The target is 2-amino-1-hydroxyethylphosphonate dioxygenase (glycine-forming).

Target sequence: MALTVEEIHGLYREHGHVAYSGEPVTQLEHALQSGLLAEAAGAHEALVAAAFLHDLGHLLNRQGETPSARGIDDLHQYYVLPFLRPLFSDAVLEPIRLHVDAKRCLCRTDAGYFESLSPDSVRSLALQGGIFSEEEMTAFLQRPFAVDALRLRRWDDTAKEEGKVTPDLAHYMAIVARQVRAA

Starting nanobody, numbered sequentially: EVQLVESGGGLVQPGGSLTLSCAASGFTFSRSIMAWYRQAPGKKRELVAGIFPEGYPYYMDSVKGRFTISRDNAKNSVYLQMNSLRAEDTAVYYCARNDSGTSFAEDNMDSWGQGTLVTVSS

A model of the two together, with the target as the first chain:
């Protein structure tokens, strides 16, 4: 069953105040900060929507838990995509799908990136199969939407600042609504 | 009109260093992904390194640890510091801009400079 824009809005309103993975922010605050980082970077609205929505799966599955401590974090992100696919194009969905692999890529391409990862990200990296090989990195960099996935990954990594001022939920839900595919 | 002008190429001995510069105009530099590509004689043009507007770099394995990409948004410039140069680094180096492409495939770059030649030879 596909989600609607109003159901997505309701998930954030009702469940968005749960803690984000041991960080000093809620799930909603993480989503808002991710959207702000994308907007401030001048990203197209599809990528702003992807940044805002990228962790929606945490709201669908379980609240108040740290899924990566249980070894299931990346599976939750794949879990949400079937519910979003009827609504959004690949310009929204592919950055979300690929940003998980973008972490594996950045660990290879950027010195020090692995050492900067949160404990949850280190655990999820192991579950994904670890740091990319050179062959995997080369293939990933040429995939459609790899650029967007790498940008999203960086925003995801930084969107955990306690007390950061952002636009509100309604602001990003308006952007999300504009990304819905025409019937 | 978008313009990307590379400079800093030249002849250098193995183990030497060069700094390449790319001066940009005609677009919002502070919002663009910038990259360096190179083309050795008889070879296809290949990605070397890139840098996101936020300043995050990325490097291909062939240059990681030896080259450093940086940007100065106040001067609309991107740089490539090349250290420990090898004969295999001999190529024409191109500055490229990616604002609308979704991958680092060569045909996804929006604009290219004319190139600057780097020759590593004894």
């Amino acid at each position: 069953m596909a989600l609607t824009v109003e159901e997505i809005h309701g998930l954030y309103r009702e469940h968005g105040h749960v803690a984000y993975s041991g960080e000093p922010v809620t799930q909603l605050e993480h989503a808002l900060q991710s959207g702000l980082l994308a907007e401030a970077a001048g990203a197209h609205e599809a990528l702003v929507a992807a940044a805002f929505l990228h962790d929606l799966g945490h709201l669908l599955n379980r609240q108040g838990e740290t899924p990566s401590a249980r070894g299931i974090d990346d599976l939750h992100q794949y879990y949400v995509l079937p519910f979003l696919r009827p609504l959004f194009s690949d310009a929204v969905l592919e950055p979300i799908r690929l940003h998980v692999d973008a972490k594996r890529c950045l660990c290879r391409t950027d010195a020090g990136y692995f050492e900067s990862l949160s404990p949850d990200s280190v655990r999820s990296l192991a579950l994904q199969g670890g740091i990319f090989s050179e062959e995997e990195m080369t293939a990933f960099l040429q995939r459609p939407f790899a650029v967007d996935a790498l940008r999203l990954r960086r925003w995801d990594d930084t969107a955990k600042e306690e007390g950061k001022v952002t636009p509100d939920l309604a602001h990003y839900m308006a952007i999300v609504a504009r990304q819905v595919r025409a019937a | 009109e978008v313009q990307l002008v590379e400079s800093g190429g030249g002849l250098v001995q193995p183990g030497g260093s060069l700094t390449l510069s790319c001066a940009a105009s005609g677009f919002t530099f502070s919002r663009s992904i910038m990259a360096w590509y190179r083309q050795a004689p008889g070879k296809k043009r290949e990605l070397v390194a890139g840098i996101f507007p936020e300043g995050y770099p990325y490097y291909m394995d062939s240059v990681k640890g030896r080259f450093t990409i940086s940007r100065d948004n106040a001067k609309n410039s991107v740089y490539l510091q090349m250290n420990s140069l090898r004969a295999e680094d001999t190529a024409v180096y191109y500055c490229a801009r990616n604002d609308s492409g979704t991958s680092f495939a060569e045909d996804n770059m929006d604009s290219w400079g004319q190139g600057t030649l780097v020759t590593v030879s004894s």

Every structure and outcome here is a computed prediction; nothing was measured.

## Round 1

Q: The binder's CDR3 Ser103 rests against target Gln142. How does p.Ser103Val fare against the template, meaning the best design so far?

A: It is predicted to fare far worse, so the starting design stays. No reliable pose emerges; perhaps branched valine fits this loop poorly.

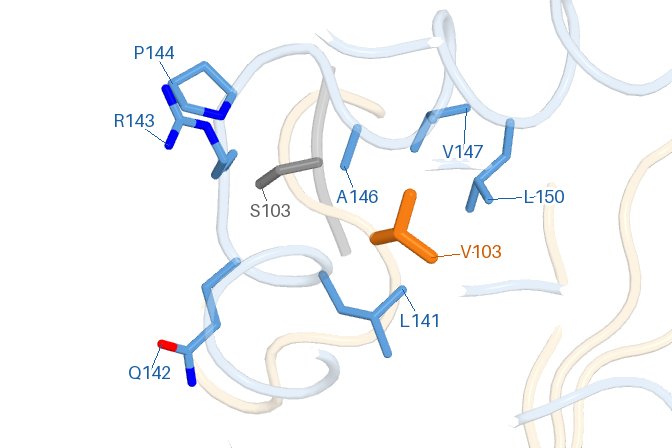
The p.Ser103Val swap (old side chain gray, new orange), with target residues including Gln142 and Arg143 in blue. These views use one predicted model apiece and draw its polar contacts as dashes; the text goes by what most predictions agree on, which may be fewer bonds.

## Round 2

Q: CDR2's Phe52 lies against target Leu150 and Arg151. Does p.Phe52Tyr bind more tightly or more loosely?

A: Neither; predicted binding is similar, and the template stands. Tyrosine keeps both contacts, suggesting that the shared ring is what matters.

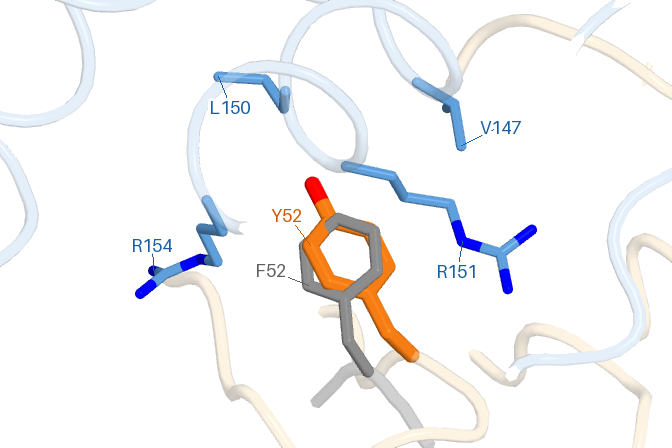
Swap p.Phe52Tyr beside target Leu150 and Arg151.

## Round 3

Q: CDR3's Met109 makes no consistent target contact. How would p.Met109Tyr change engagement?

A: It greatly strengthens predicted engagement and becomes the template. Tyrosine makes no consistent contact either, so contacts do not explain the gain. It might stabilize the loop's shape.

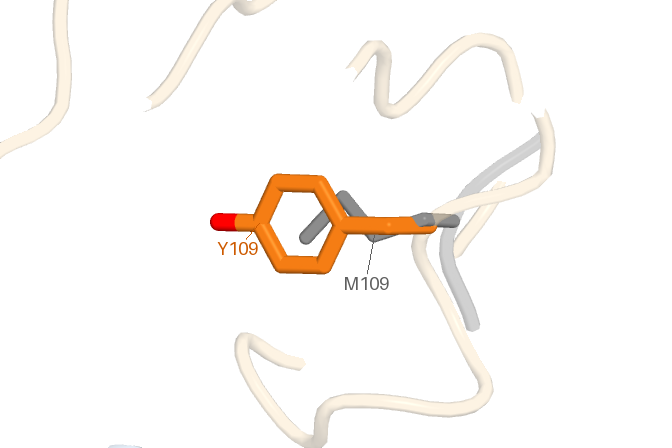
Swap p.Met109Tyr, with no target residue near enough to draw.

## Round 4

Q: CDR3's Phe104 shares a backbone hydrogen bond with target Leu141 and nestles among Leu141, Ala146, Val147 and Leu150. Does p.Phe104Trp diminish binding?

A: Yes, predicted binding falls sharply, and the swap is dropped. The binder cannot be placed confidently; tryptophan may be too bulky for this hydrophobic patch.

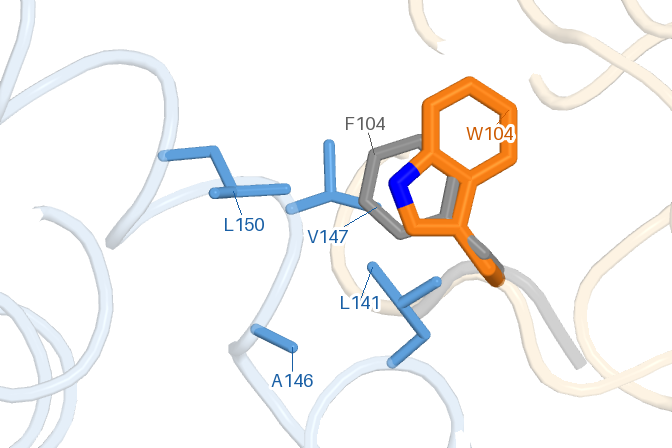
Swap p.Phe104Trp among target Leu141, Ala146, Val147 and Leu150.

## Round 5

Q: CDR3's Thr102 pairs its backbone with those of target Phe145, Ala146 and Val147. It also touches Phe145 and makes another hydrogen bond to that residue's backbone. With p.Thr102Ile, does the binder hold on differently?

A: Yes, it loses much of its modelled hold, so threonine stays. The pose is uncertain; isoleucine lacks the hydroxyl and may crowd the paired backbones.

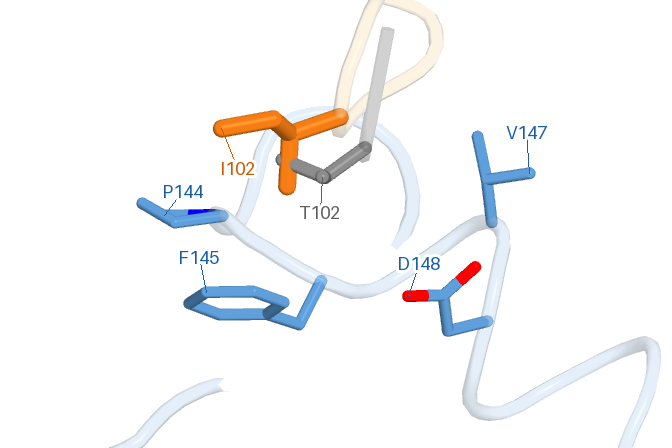
Swap p.Thr102Ile near target Phe145 and Val147.

## Round 6

Q: CDR2's Tyr56 leans on target Arg154. How does p.Tyr56Gln fare?

A: Far worse, by prediction, and the template stands. Glutamine still reaches Arg154, but probably cannot replace a broad ring lying against arginine.

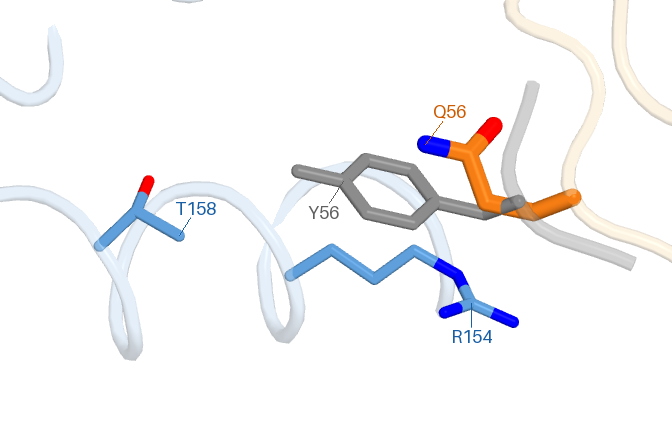
Swap p.Tyr56Gln with target Arg154 and Thr158.

## Round 7

Q: CDR2's Tyr59 grazes target Thr109 and Met137, while CDR3's Gly101 grazes target Val147. Does p.Tyr59Leu/p.Gly101Glu bind more tightly or more loosely?

A: Much more loosely in the model, so neither swap is kept. No dependable pose results. Glutamate might be repelled by target Asp148, but either swap could be responsible.

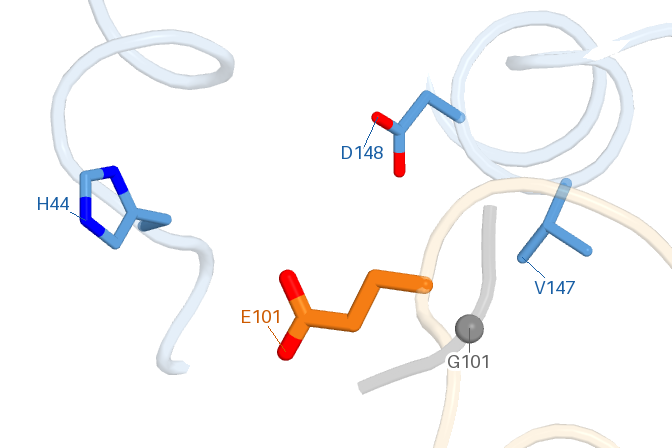
Swap p.Gly101Glu near target His44, Val147 and Asp148.

## Round 8

Q: CDR2's Tyr58 only brushes target Thr109. How would p.Tyr58Leu change engagement?

A: It strengthens computed engagement and joins the template. Leucine settles against target Thr109 and Leu141, while binder Met60 and Asp61 gain contacts with target Met137 and Arg108, respectively. The smaller side chain may let this stretch sit closer.

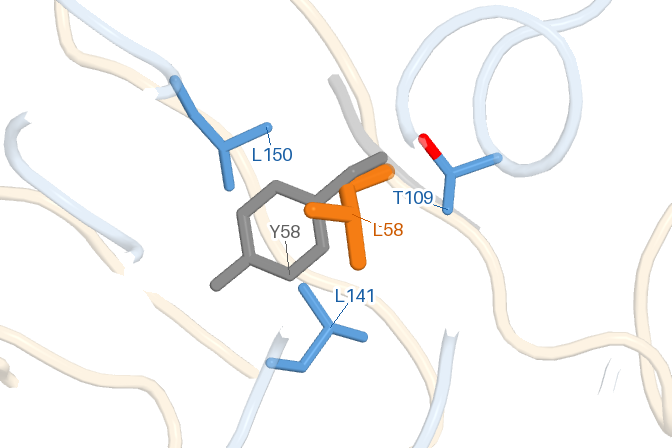
Swap p.Tyr58Leu beside target Thr109, Leu141 and Leu150.

## Round 9

Q: Binder Phe52 still contacts target Leu150 and Arg151. Is binding diminished by p.Phe52Asn?

A: Yes, severely in the prediction, so phenylalanine stays. No clear pose forms. Since tyrosine is tolerated, small, polar asparagine probably lacks the packing surface a ring provides.

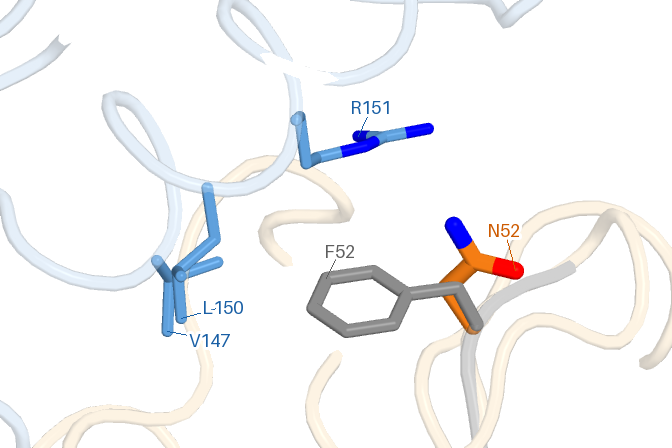
Swap p.Phe52Asn laid onto the earlier pose, near target Val147, Leu150 and Arg151.

## Round 10

Q: CDR1's Ile33 and CDR3's Asn98 each skim target Val147. With p.Ile33Leu/p.Asn98Leu, does the binder hold on differently?

A: Yes, it is predicted to hold better, and both swaps enter the template. Leu98 presses against target Val147, whereas Leu33 only grazes Val147 and Arg151. Binder Arg31 gains contacts with target Ala41, Gly42 and Arg151, though some contacts elsewhere go. Covering hydrophobic Val147 plausibly helps, but neither swap is tested alone.

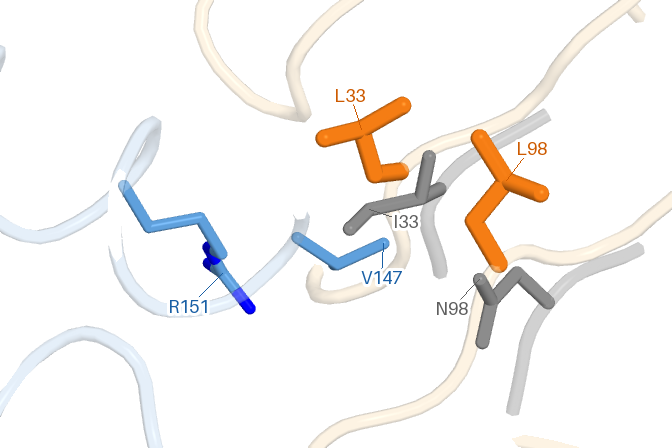
Swaps p.Ile33Leu/p.Asn98Leu with target Val147 and Arg151.

## Round 11

Q: Binder Phe104 occupies the target patch of Leu141, Ala146, Val147 and Leu150. How does p.Phe104Tyr fare?

A: About equally in the model, leaving the template unchanged. Tyrosine keeps the backbone hydrogen bond and all the packing except against Ala146. A single ring apparently fits where tryptophan's two do not.

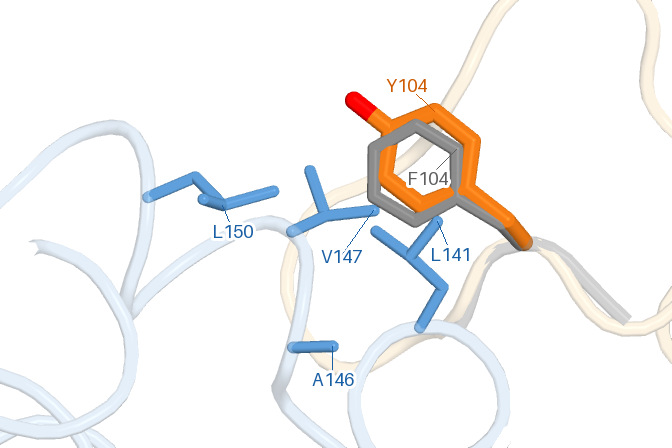
Swap p.Phe104Tyr among target Leu141, Ala146, Val147 and Leu150.

## Round 12

Q: In CDR3, Gly101's backbone hydrogen-bonds to target Asp148, and Ser103 touches target Gln142 and Arg143. Does p.Gly101Ile/p.Ser103Trp bind more tightly or more loosely?

A: Predicted binding is far looser, and both are discarded. Ile101 loses the hydrogen bond, Trp103 meets target Leu141 and Val147 instead, and binder Arg31 loses contacts. The added bulk probably displaces the loop, though the swaps' effects cannot be separated.

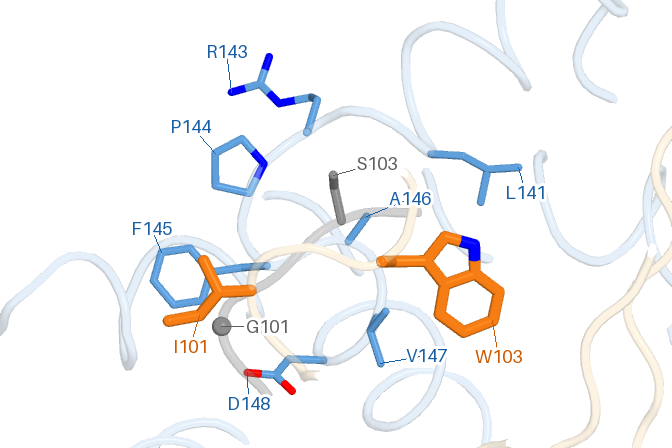
Swaps p.Gly101Ile/p.Ser103Trp near target Leu141, Arg143, Val147 and Asp148.

## Round 13

Q: CDR2's Leu58 now rests on target Thr109. How would p.Leu58Tyr change engagement?

A: It weakens modelled engagement, so leucine stays. Tyrosine still meets Thr109, but binder Pro57 loses target Asp110. As in round 8, the larger ring seems to fit less well.

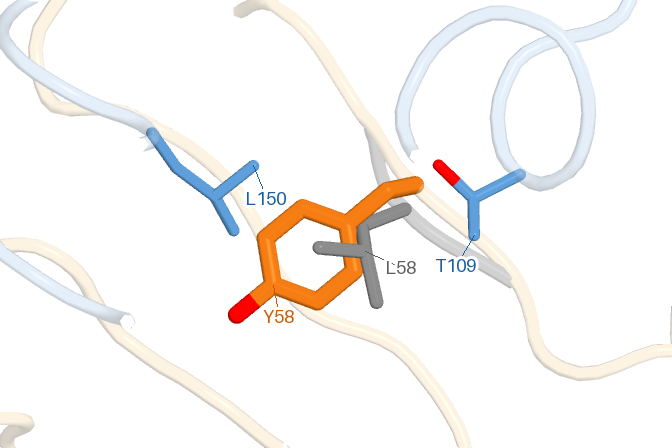
Swap p.Leu58Tyr beside target Thr109 and Leu150.

## Round 14

Q: CDR3's Ser100 hydrogen-bonds to target Asp148. Does p.Ser100Asn diminish binding?

A: No, predicted binding is about the same, and the template stands. Asparagine merely brushes target His44 and binder Arg31 loses its contacts. Binder Glu54 may compensate, gaining a salt bridge to target Arg151 and a hydrogen bond to target Trp155.

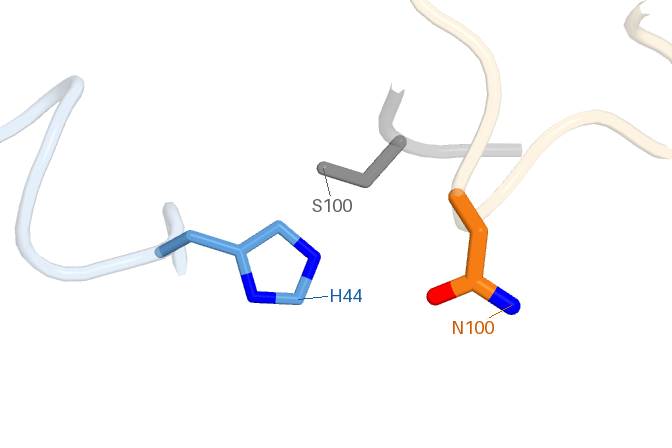
Swap p.Ser100Asn near target His44, with the old binder laid onto the new pose.

## Round 15

Q: CDR1's Arg31 touches target Ala41 and Gly42, and its backbone hydrogen-bonds to target Arg151. CDR2's Tyr56 meets target Arg154. With p.Arg31Glu/p.Tyr56Ile, does the binder hold on differently?

A: Yes, its computed hold weakens, and neither is kept. Glu31 loses only Gly42 and Ile56 retains Arg154, but binder Pro53 and Pro57 lose their contacts. CDR2 may shift, though this round cannot single out either swap.

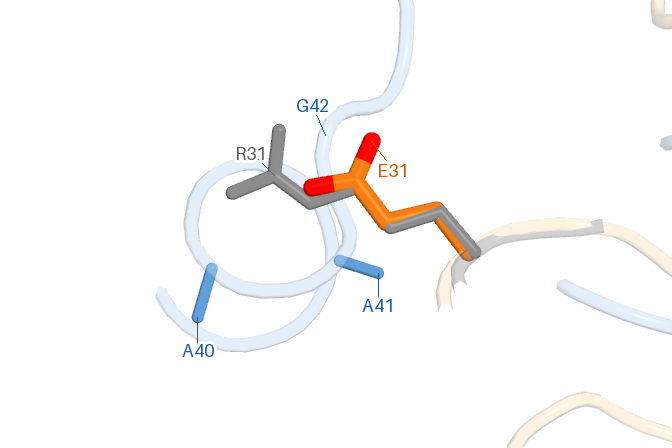
Swap p.Arg31Glu beside target Ala40, Ala41 and Gly42.

## Round 16

Q: Binder Arg31 contacts target Ala41, Gly42 and Arg151, and binder Ser100 hydrogen-bonds to target Asp148. How does p.Arg31Pro/p.Ser100Thr fare?

A: About equally by prediction, so the template stays. Neither new residue makes lasting contact, but binder Glu54 again forms a salt bridge with target Arg151, possibly offsetting the losses.

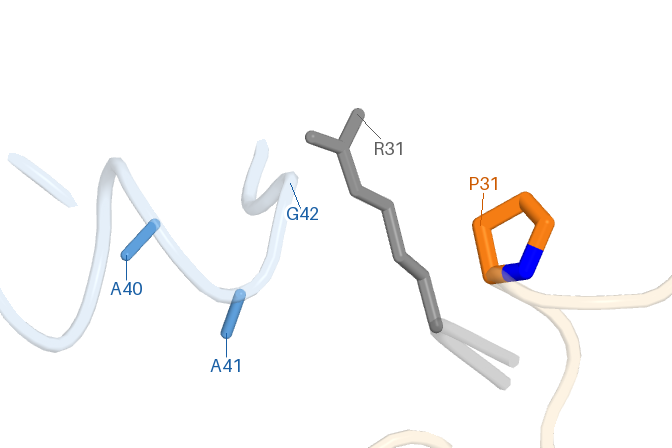
Swap p.Arg31Pro beside target Ala40, Ala41 and Gly42.

## Round 17

Q: Binder Tyr56 lies against target Arg154. Does p.Tyr56Ile alone bind more tightly or more loosely?

A: More loosely in the model, so tyrosine stays. Isoleucine keeps Arg154, but binder Pro57 loses target Asp110. This swap could account for round 15, and, like glutamine, it suggests that the ring matters here.

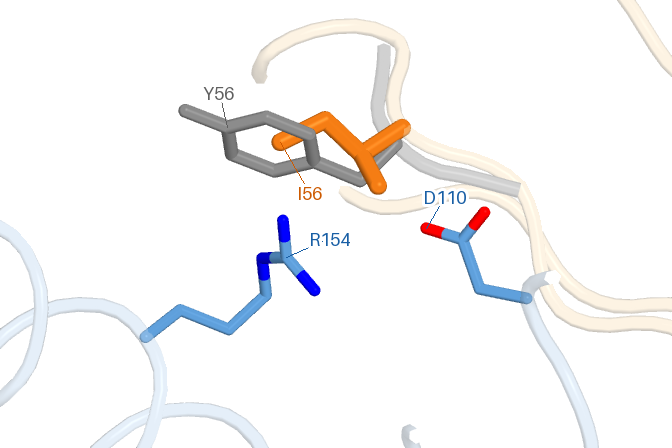
Swap p.Tyr56Ile with target Asp110 and Arg154.

## What the predictions favor

The best design carries p.Ile33Leu/p.Tyr58Leu/p.Asn98Leu/p.Met109Tyr and is predicted to bind far better than the start, with a confidently modelled interface.

Its sequence: EVQLVESGGGLVQPGGSLTLSCAASGFTFSRSLMAWYRQAPGKKRELVAGIFPEGYPLYMDSVKGRFTISRDNAKNSVYLQMNSLRAEDTAVYYCARLDSGTSFAEDNYDSWGQGTLVTVSS

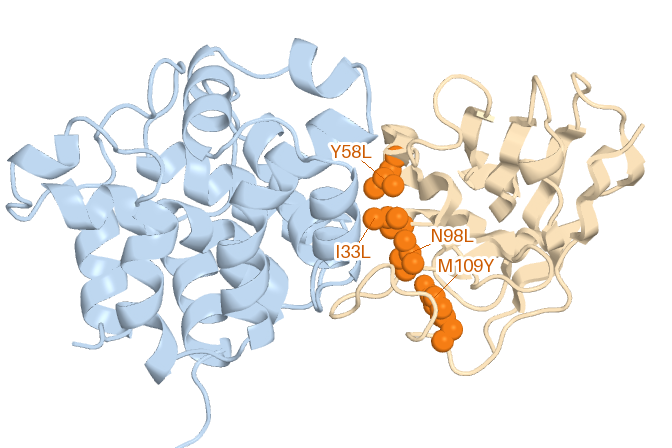
The final complex, with the target pale blue, the binder pale orange and the changed side chains as orange spheres.

The predictions favor a CDR3 whose backbone hydrogen-bonds along target Leu141 to Asp148, with threonine at binder position 102, small residues at 101 and 103, and phenylalanine or tyrosine at 104. In CDR2, they favor an aromatic ring at 52 against target Leu150 and Arg151, tyrosine at 56 against target Arg154, and leucine at 58 against target Thr109. Binder Leu33 and Leu98 help as a pair, and Tyr109 helps greatly without steady contact, while positions 31 and 100 appear more forgiving.

In the binder, the predictions argue against adding bulk at 101 to 103, placing tryptophan at 104 or tyrosine at 58, and removing the rings at 52 and 56.